Fitting a nanobody to an Imm33-like domain

An arginine stands out on one loop of our target, an Imm33-like domain-containing protein from Mycobacteriales. Its long, positively charged side chain offers a binder both a salt bridge and a surface to lean against. Nearby are hydrophobic strands and an acidic loop. The structures and outcomes described here all come from computer models, and none has been measured.

The target sequence: MWYQREVADSVGLAAELDFPRYDQYAMTCERFASADTVLMHRYAHEEDQSGWYIGYPGDDHDHDEAQLHHAYLYELAVAKPAIIGFLALPPDCSVLVGGGAPLVVRHREPLPVREGSLLATMFGDDQTP

The starting binder, a 123-residue nanobody: QVQLVESGGGLVQAGGSLRLSCAASGRTISFDVMAWFRQAPGKEREFVAAVLLKDITNYADSVKGRFTISRDNAKNTVFLQMNSLKPEDTAVYYCAAKPLGPLSRSESEYDYWGQGTQVTVSS

Backbone model:
Amino acid sequence: MWYQREVADSVGLAAELDFPRYDQYAMTCERFASADTVLMHRYAHEEDQSGWYIGYPGDDHDHDEAQLHHAYLYELAVAKPAIIGFLALPPDCSVLVGGGAPLVVRHREPLPVREGSLLATMFGDDQTP
Amino acid sequence: QVQLVESGGGLVQAGGSLRLSCAASGRTISFDVMAWFRQAPGKEREFVAAVLLKDITNYADSVKGRFTISRDNAKNTVFLQMNSLKPEDTAVYYCAAKPLGPLSRSESEYDYWGQGTQVTVSS
Repeated sequence: MWYQREVADSVGLAAELDFPRYDQYAMTCERFASADTVLMHRYAHEEDQSGWYIGYPGDDHDHDEAQLHHAYLYELAVAKPAIIGFLALPPDCSVLVGGGAPLVVRHREPLPVREGSLLATMFGDDQTP
Repeated sequence: QVQLVESGGGLVQAGGSLRLSCAASGRTISFDVMAWFRQAPGKEREFVAAVLLKDITNYADSVKGRFTISRDNAKNTVFLQMNSLKPEDTAVYYCAAKPLGPLSRSESEYDYWGQGTQVTVSS
């Protein structure tokens, strides 16, 4: 919880934290486990759904034979711990995670990483796109 | 609010090439998923290609190896390089945008559309 708060603060979203429960579902894909970079996107969510999609960015999510799957959030977090810090970001956030500094976008706008924040300290001058 | 304007369409012989452009104005599209769709007469609009951050791409099977989608974020522009054109590629080509998120071939996921540009491939 403190980690997710510090990550959200790094991009200016600490006032909008939306903590999921560990027993809520997310959507994922077969390529999730093998992907070097994953896309996280949070939809408006209801009841037992966290609203998260967490998977390979390049798959067609509507009808691919790779099949979208439900998984508990904790299962995905164990498989790829790098996603944990972002799970409390509010709906309409997208995150690219892996291969360098994460990119956070909301409402089609990139959220800059604040100087002196946790994310700035962890990733420094990483110049990934 | 963004406006998308396609250009580069025209008449070309089979086996030829065309390069379509989609210029965006009103805001940057650097953080959008950008796509091309096409609609032939009497057919439903179909997915052609999409590109998202880090230049990750997805192509319809019918165009793989012949078409290349790309973007130039400095010019706020998306391109579709179409090589080895066939009469079956004749259609109106549309540029479309959706927010960064899971890639989709479904046209209902795209909220901004251009007016389209005609591509005609003669035998």

Numbering runs sequentially along each chain, without an antibody scheme. At the start, the binder's R27, D32, P99, D111 and Y112 surround that arginine, target R108. Binder F31, L53 and L100 cover the strands, while S104 and R105 meet the acidic loop. Each trial changes the incumbent, the best design so far, and is compared with it.

Trial 1 makes the change L53->H in CDR2, and the binder is predicted to stick about as tightly as before. Histidine rests against target L96, as leucine does, so this spot seems to tolerate a more polar ring. New contacts elsewhere, including a salt bridge from binder R105 to target E65, bring no net gain. Leucine stays.

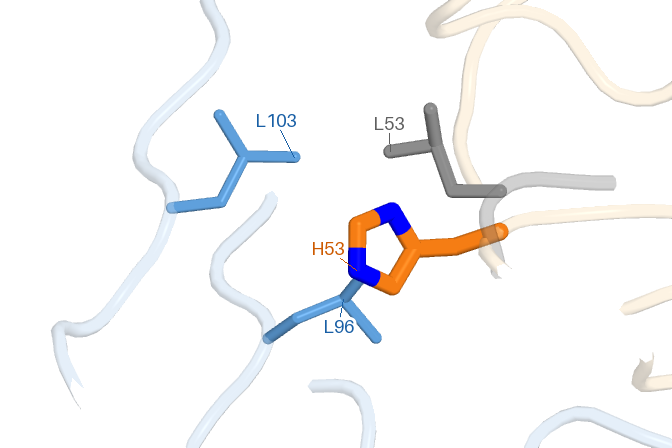
L53->H beside target L96 and L103, with the old side chain gray, the new one orange and target residues blue. Each close-up shows one of several predicted models, with close polar atoms joined by dashes; the text counts only contacts that most of the models share.

Trial 2 tries L53->I, and in predicted binding the advantage goes to the variant. Isoleucine keeps the contact with target L96 and adds target P129, which binder F31 now reaches too. Branching closer to the backbone may fit this hydrophobic corner better. The I53 design becomes the incumbent.

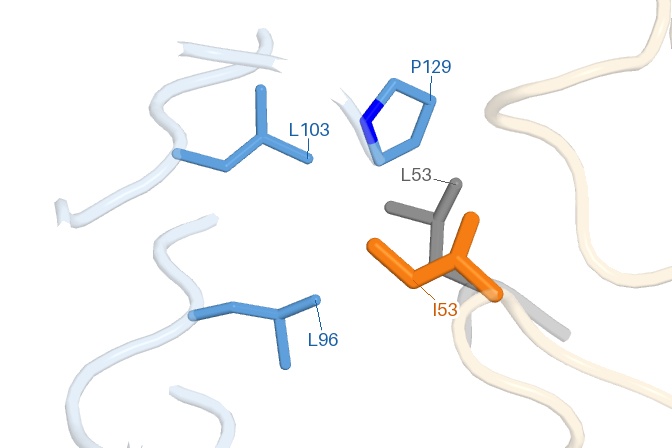
L53->I with target L96, L103 and P129.

Trial 3 pairs K98->S with R105->N in CDR3, which the model says strongly disfavors complex formation. In the incumbent, K98 only grazes target R108, and R105 only grazes target D60 and D62. Serine now hydrogen bonds to R108 and asparagine to D60, but the binder shifts position and its F31 loses target P129. Removing positive charge near an acidic loop may be costly, though neither change can be singled out. Both are dropped.

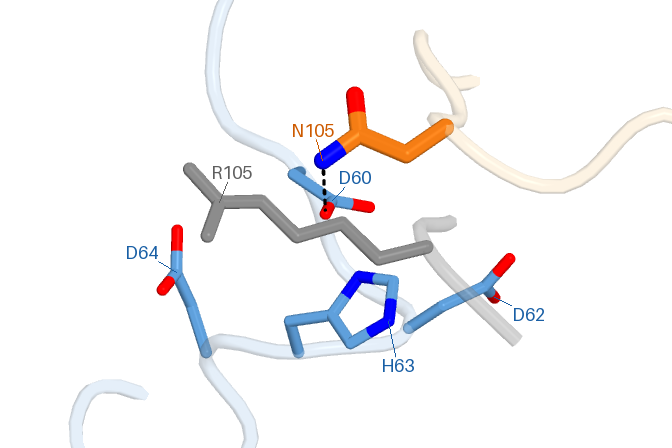
R105->N near target D60, D62, H63 and D64.

Trial 4 is D32->E in CDR1, and predicted binding is essentially unchanged. Either acid forms a salt bridge with target R108, whose flexible side chain can presumably accommodate the extra length. The incumbent keeps D32.

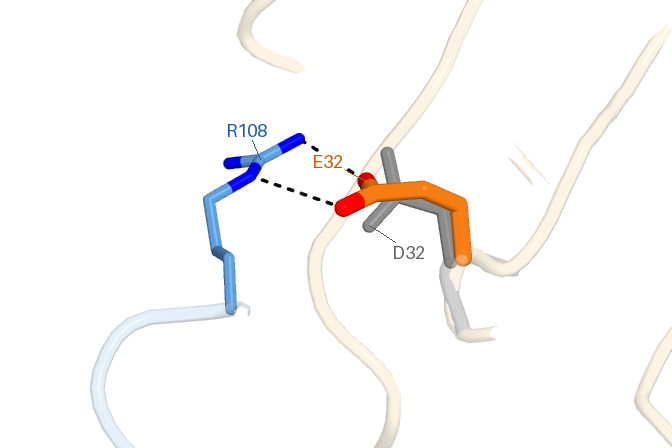
D32->E next to target R108.

Trial 5 combines G101->S and D111->W in CDR3, and the incumbent wins on predicted binding. Serine, like glycine, merely brushes target L39, H41 and S94. Tryptophan lies against target R108 but cannot keep the aspartate's salt bridge, and binder D32 loses its own bridge as well. Lost charge pairing is a plausible cause, but the serine could also strain the loop. Neither is kept.

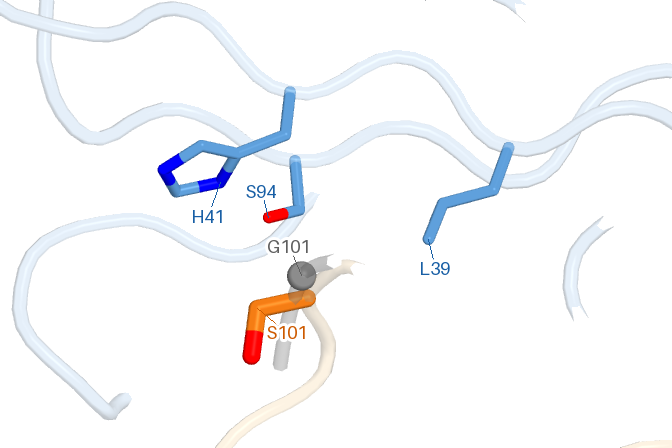
G101->S near target L39, H41 and S94.

Trial 6 brings N58->K in CDR2 and L103->I in CDR3, which together are expected to disfavor the complex. Both original residues sit loosely beside the target loop around G58. Lysine finds no acidic partner there. Isoleucine makes a backbone hydrogen bond with target P57, but binder P102 comes away from target H41, suggesting that the CDR3 tip is seated differently. The incumbent stands.

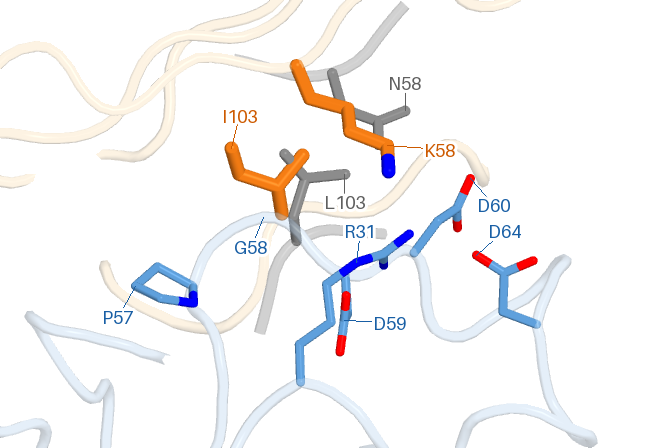
L103->I and N58->K with target R31, P57, G58, D59, D60 and D64.

Trial 7 makes F31->Y in CDR1 and S106->R in CDR3, and the binder is predicted to grip more tightly. Tyrosine keeps the ring's contacts with target L103, V105, P110 and P129. Where serine had no steady partner, arginine lies along target D62 and forms a salt bridge. The CDR3 tip also settles in, with binder P102 against target H61 and binder L103 meeting target D59 and bonding backbone to backbone with H61. The new charge pair is an attractive explanation, but this trial cannot separate the changes. Both are carried forward.

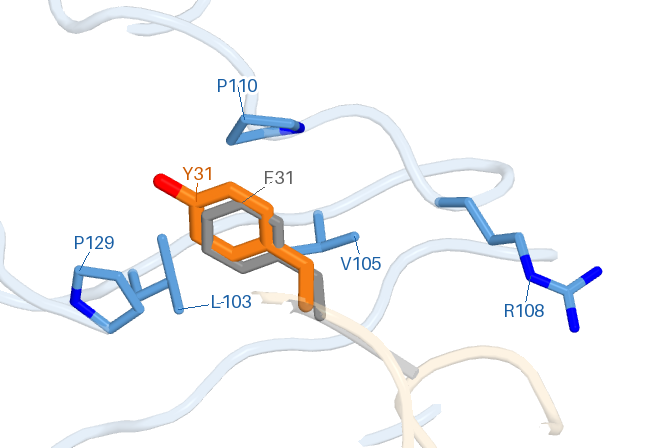
F31->Y among target L103, V105, R108, P110 and P129.

Trial 8 trims CDR2 with I56->V, and predicted binding favors the incumbent. Valine still touches target P57, but the nearby binder K54 loses target L96. With one carbon fewer, valine may support this version of the loop less well. Isoleucine stays.

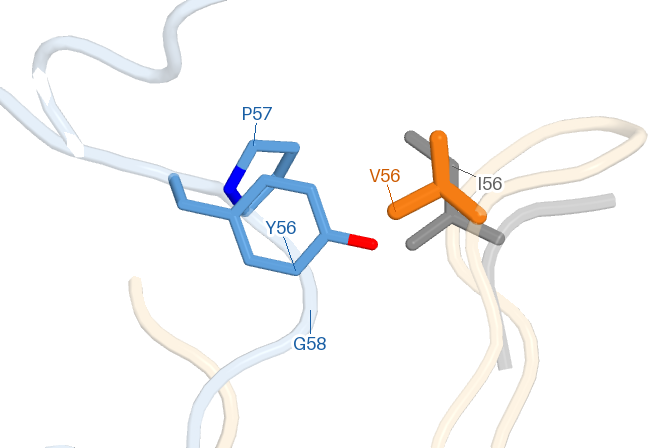
I56->V beside target Y56, P57 and G58.

Trial 9 couples K98->A with L103->I, and the modelled complex is less favorable. Alanine, like lysine, hardly meets target R108. At binder position 103, leucine's contacts with target D59 and D60 and its backbone bond to H61 give way to glancing ones. Isoleucine's branching may not suit this turn, although it has only been tried alongside other changes. Neither change is adopted.

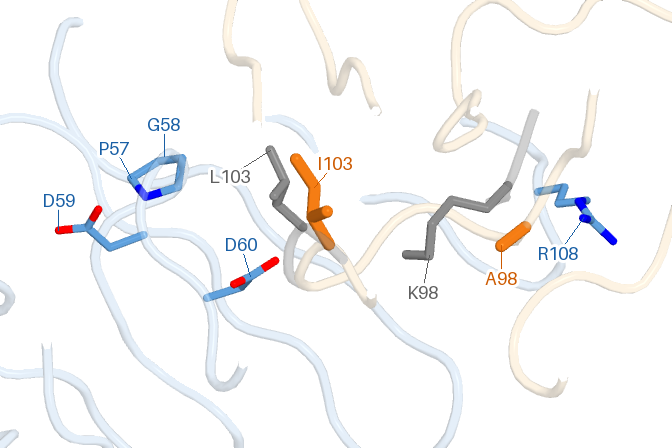
L103->I and K98->A with target P57, G58, D59, D60 and R108.

Trial 10 tests L52->Y in CDR2, and the predicted hold on the target weakens. Tyrosine keeps leucine's contact with target P57 and adds a hydrogen bond to its backbone. Meanwhile, binder P102 and L103 lose their links to target H61, and binder S104 loses its hydrogen bond to target D62. The larger ring may be nudging CDR3 off the acidic loop. Leucine is retained.

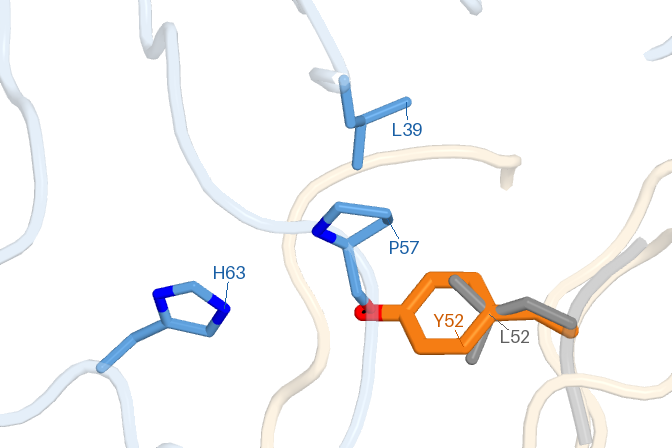
L52->Y near target L39, P57 and H63.

Trial 11 joins Y31->N with K54->S, and the incumbent comes out ahead in predicted binding. Of the patch that tyrosine covers, asparagine reaches only target L103, giving up V105, P110 and P129. In CDR2, serine cannot replace the lysine's contact with target L96. Both changes uncover hydrophobic surface, so either could be responsible, and both are discarded.

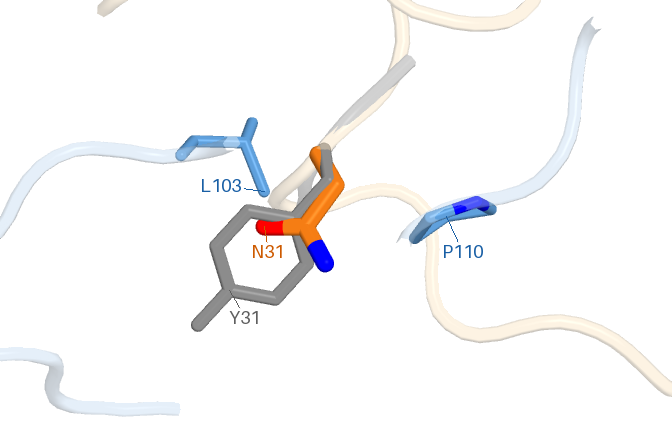
Y31->N with target L103 and P110, the old binder overlaid on the new pose.

Trial 12 makes K98->Y alone, and the model finds complex formation far less favorable. Neither side chain does more than skim target R108. Around that arginine, binder R27 and D32 disengage while binder E109 gains a salt bridge. The direct contacts do not explain so large a drop. Since every design replacing K98 has fared worse, the lysine may help organize the binder's own loops. It stays.

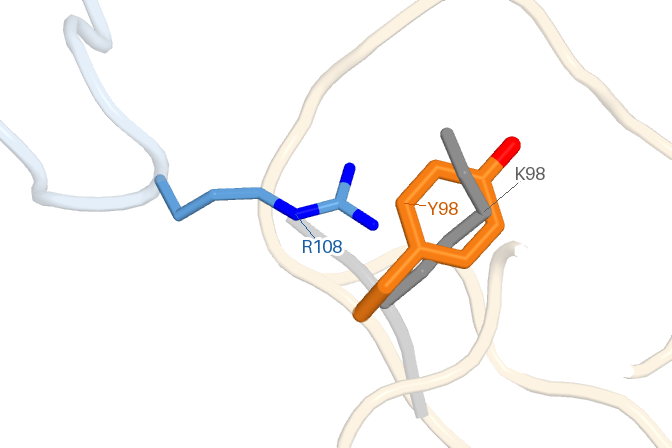
K98->Y near target R108, the old binder overlaid on the new pose.

Trial 13 is L52->W, and the binder is expected to stick less tightly. Tryptophan still meets target P57, but binder N58 loses its hydrogen bond to the backbone of target G58, and binder L103 lets go of target D59 and H61. As with tyrosine, a big ring here seems to disturb its neighbors. The incumbent keeps L52.

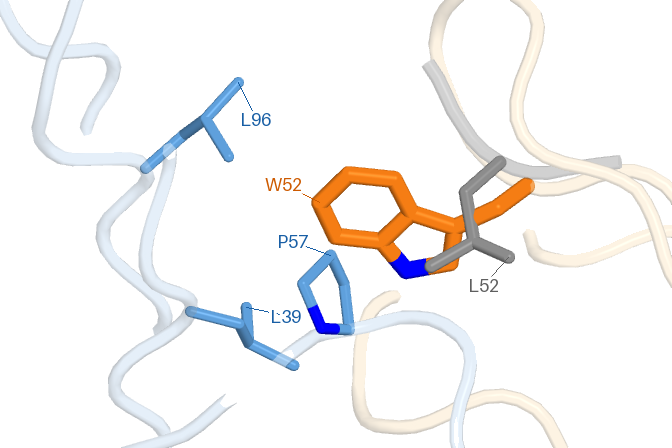
L52->W with target L39, P57 and L96.

Trial 14 tries Y112->L at the end of CDR3, and the predicted advantage lies with the incumbent. Tyrosine rests against target R108, whereas leucine makes no lasting contact. Farther off, binder L100 loses target L39 and binder P102 loses target H61. An aromatic face suits arginine's flat, charged tip, and may also brace CDR3. Y112 remains.

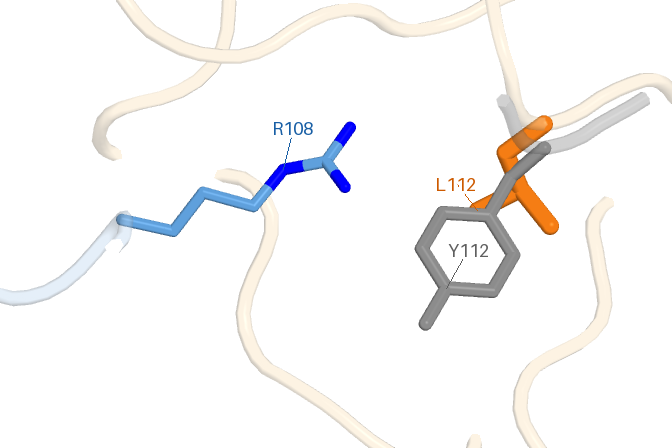
Y112->L beside target R108.

Trial 15 makes R27->M in CDR1, which seems to leave modelled complex formation unaffected. Methionine keeps the contact with target R108 and avoids placing two positive charges side by side. That repulsion apparently costs little, and the incumbent keeps R27.

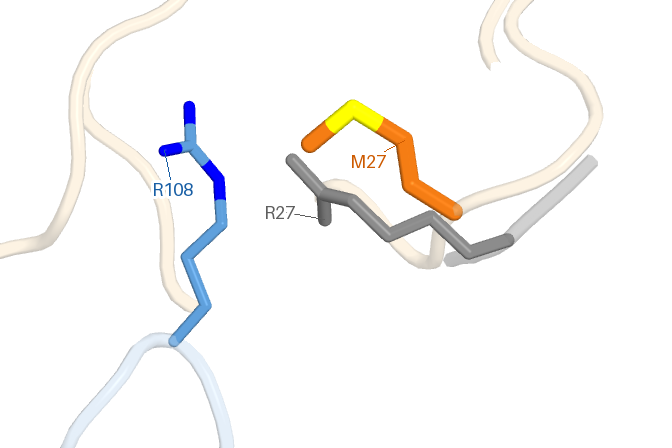
R27->M next to target R108.

Trial 16 is S104->G in CDR3, and predicted binding gets weaker. Serine's hydrogen bond to target D62 disappears, as do the contacts of binder L100 with target L39 and binder L103 with target D59. Glycine both removes the hydroxyl and adds flexibility, which could loosen the whole tip. Serine is kept.

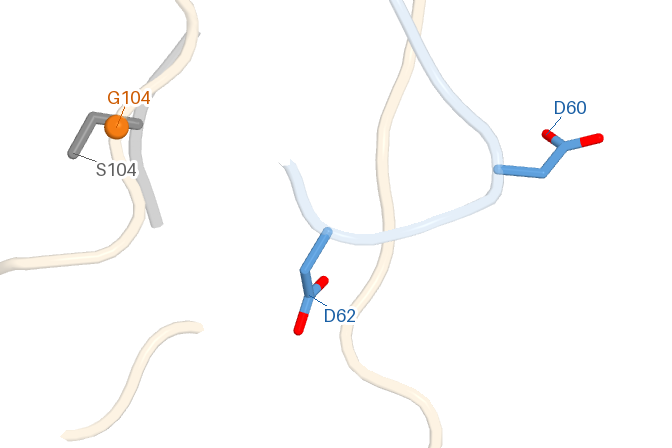
S104->G near target D60 and D62.

Trial 17 makes I53->P, and the variant beats the incumbent in predicted binding. Proline keeps target L96 and L103 but gives up P129. Around it, binder K54 gains a hydrogen bond to the backbone of target A101, binder I56 reaches target T37, and binder L100 reaches target V95. Proline may hold CDR2 in a shape that fits the strands. The gain comes even though binder R27 and D32 both leave target R108. The P53 design becomes the incumbent.

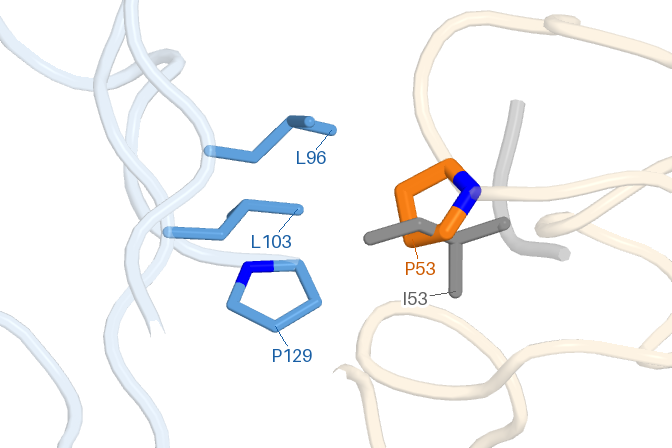
I53->P with target L96, L103 and P129.

Trial 18 revisits I56->V on this new background, and the model sees little effect on complex formation. Valine keeps target P57 and trades target T37 for target Y56. The same change was a predicted loss before proline arrived, so its cost seems to depend on how CDR2 sits. Isoleucine stays.

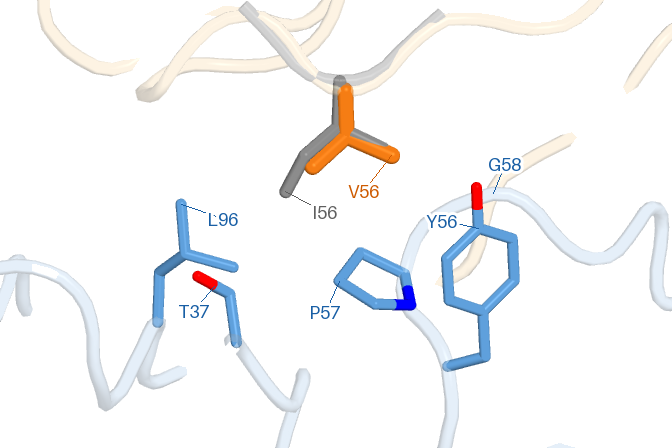
I56->V among target T37, Y56, P57, G58 and L96.

The best design is therefore the one from trial 17, which differs from the start by F31->Y, L53->P and S106->R. It is predicted to bind far better than the starting nanobody, and the model is confident in its interface.

Its sequence: QVQLVESGGGLVQAGGSLRLSCAASGRTISYDVMAWFRQAPGKEREFVAAVLPKDITNYADSVKGRFTISRDNAKNTVFLQMNSLKPEDTAVYYCAAKPLGPLSRRESEYDYWGQGTQVTVSS

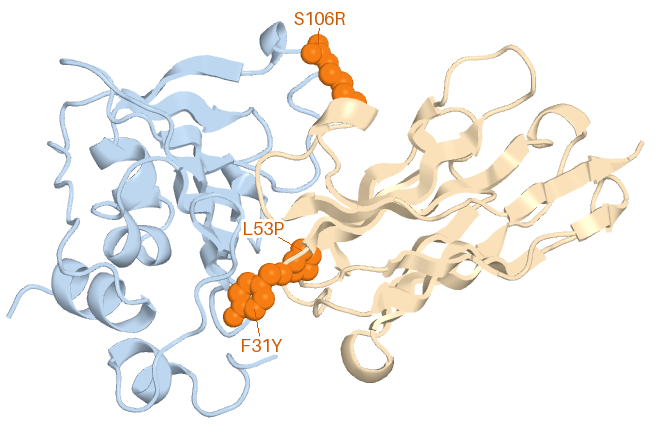
The whole final complex, with the target pale blue, the binder pale orange and the side chains that differ from the start as orange spheres.

For this target, the predictions favor a binder that covers the hydrophobic strands and holds the acidic loop together with them. An aromatic ring at binder position 31 spans target L103, V105, P110 and P129. Binder L100 nestles among target L39, V95, L96, L103 and V105, with binder P102 beside target H41 and H61. In CDR2, the models prefer proline at 53 against target L96, flanked by leucine at 52 and a long lysine at 54. Isoleucine is the safer choice at 56.

Along the acidic loop, the favored design pairs binder R105 with target D60 and binder R106 with target D62, while binder S104 supplies a hydrogen bond and binder L103 a backbone link to target H61. At target R108, it keeps the salt bridge from binder D111 and the contact from binder P99, whereas binder positions 27 and 32 look forgiving.

The predictions argue against large aromatics at binder position 52, glycine at 104 and leucine at 112, and against replacing K98, however little it touches the target. They also suggest that a new hydrogen bond is worth little when the neighboring loops lose their fit.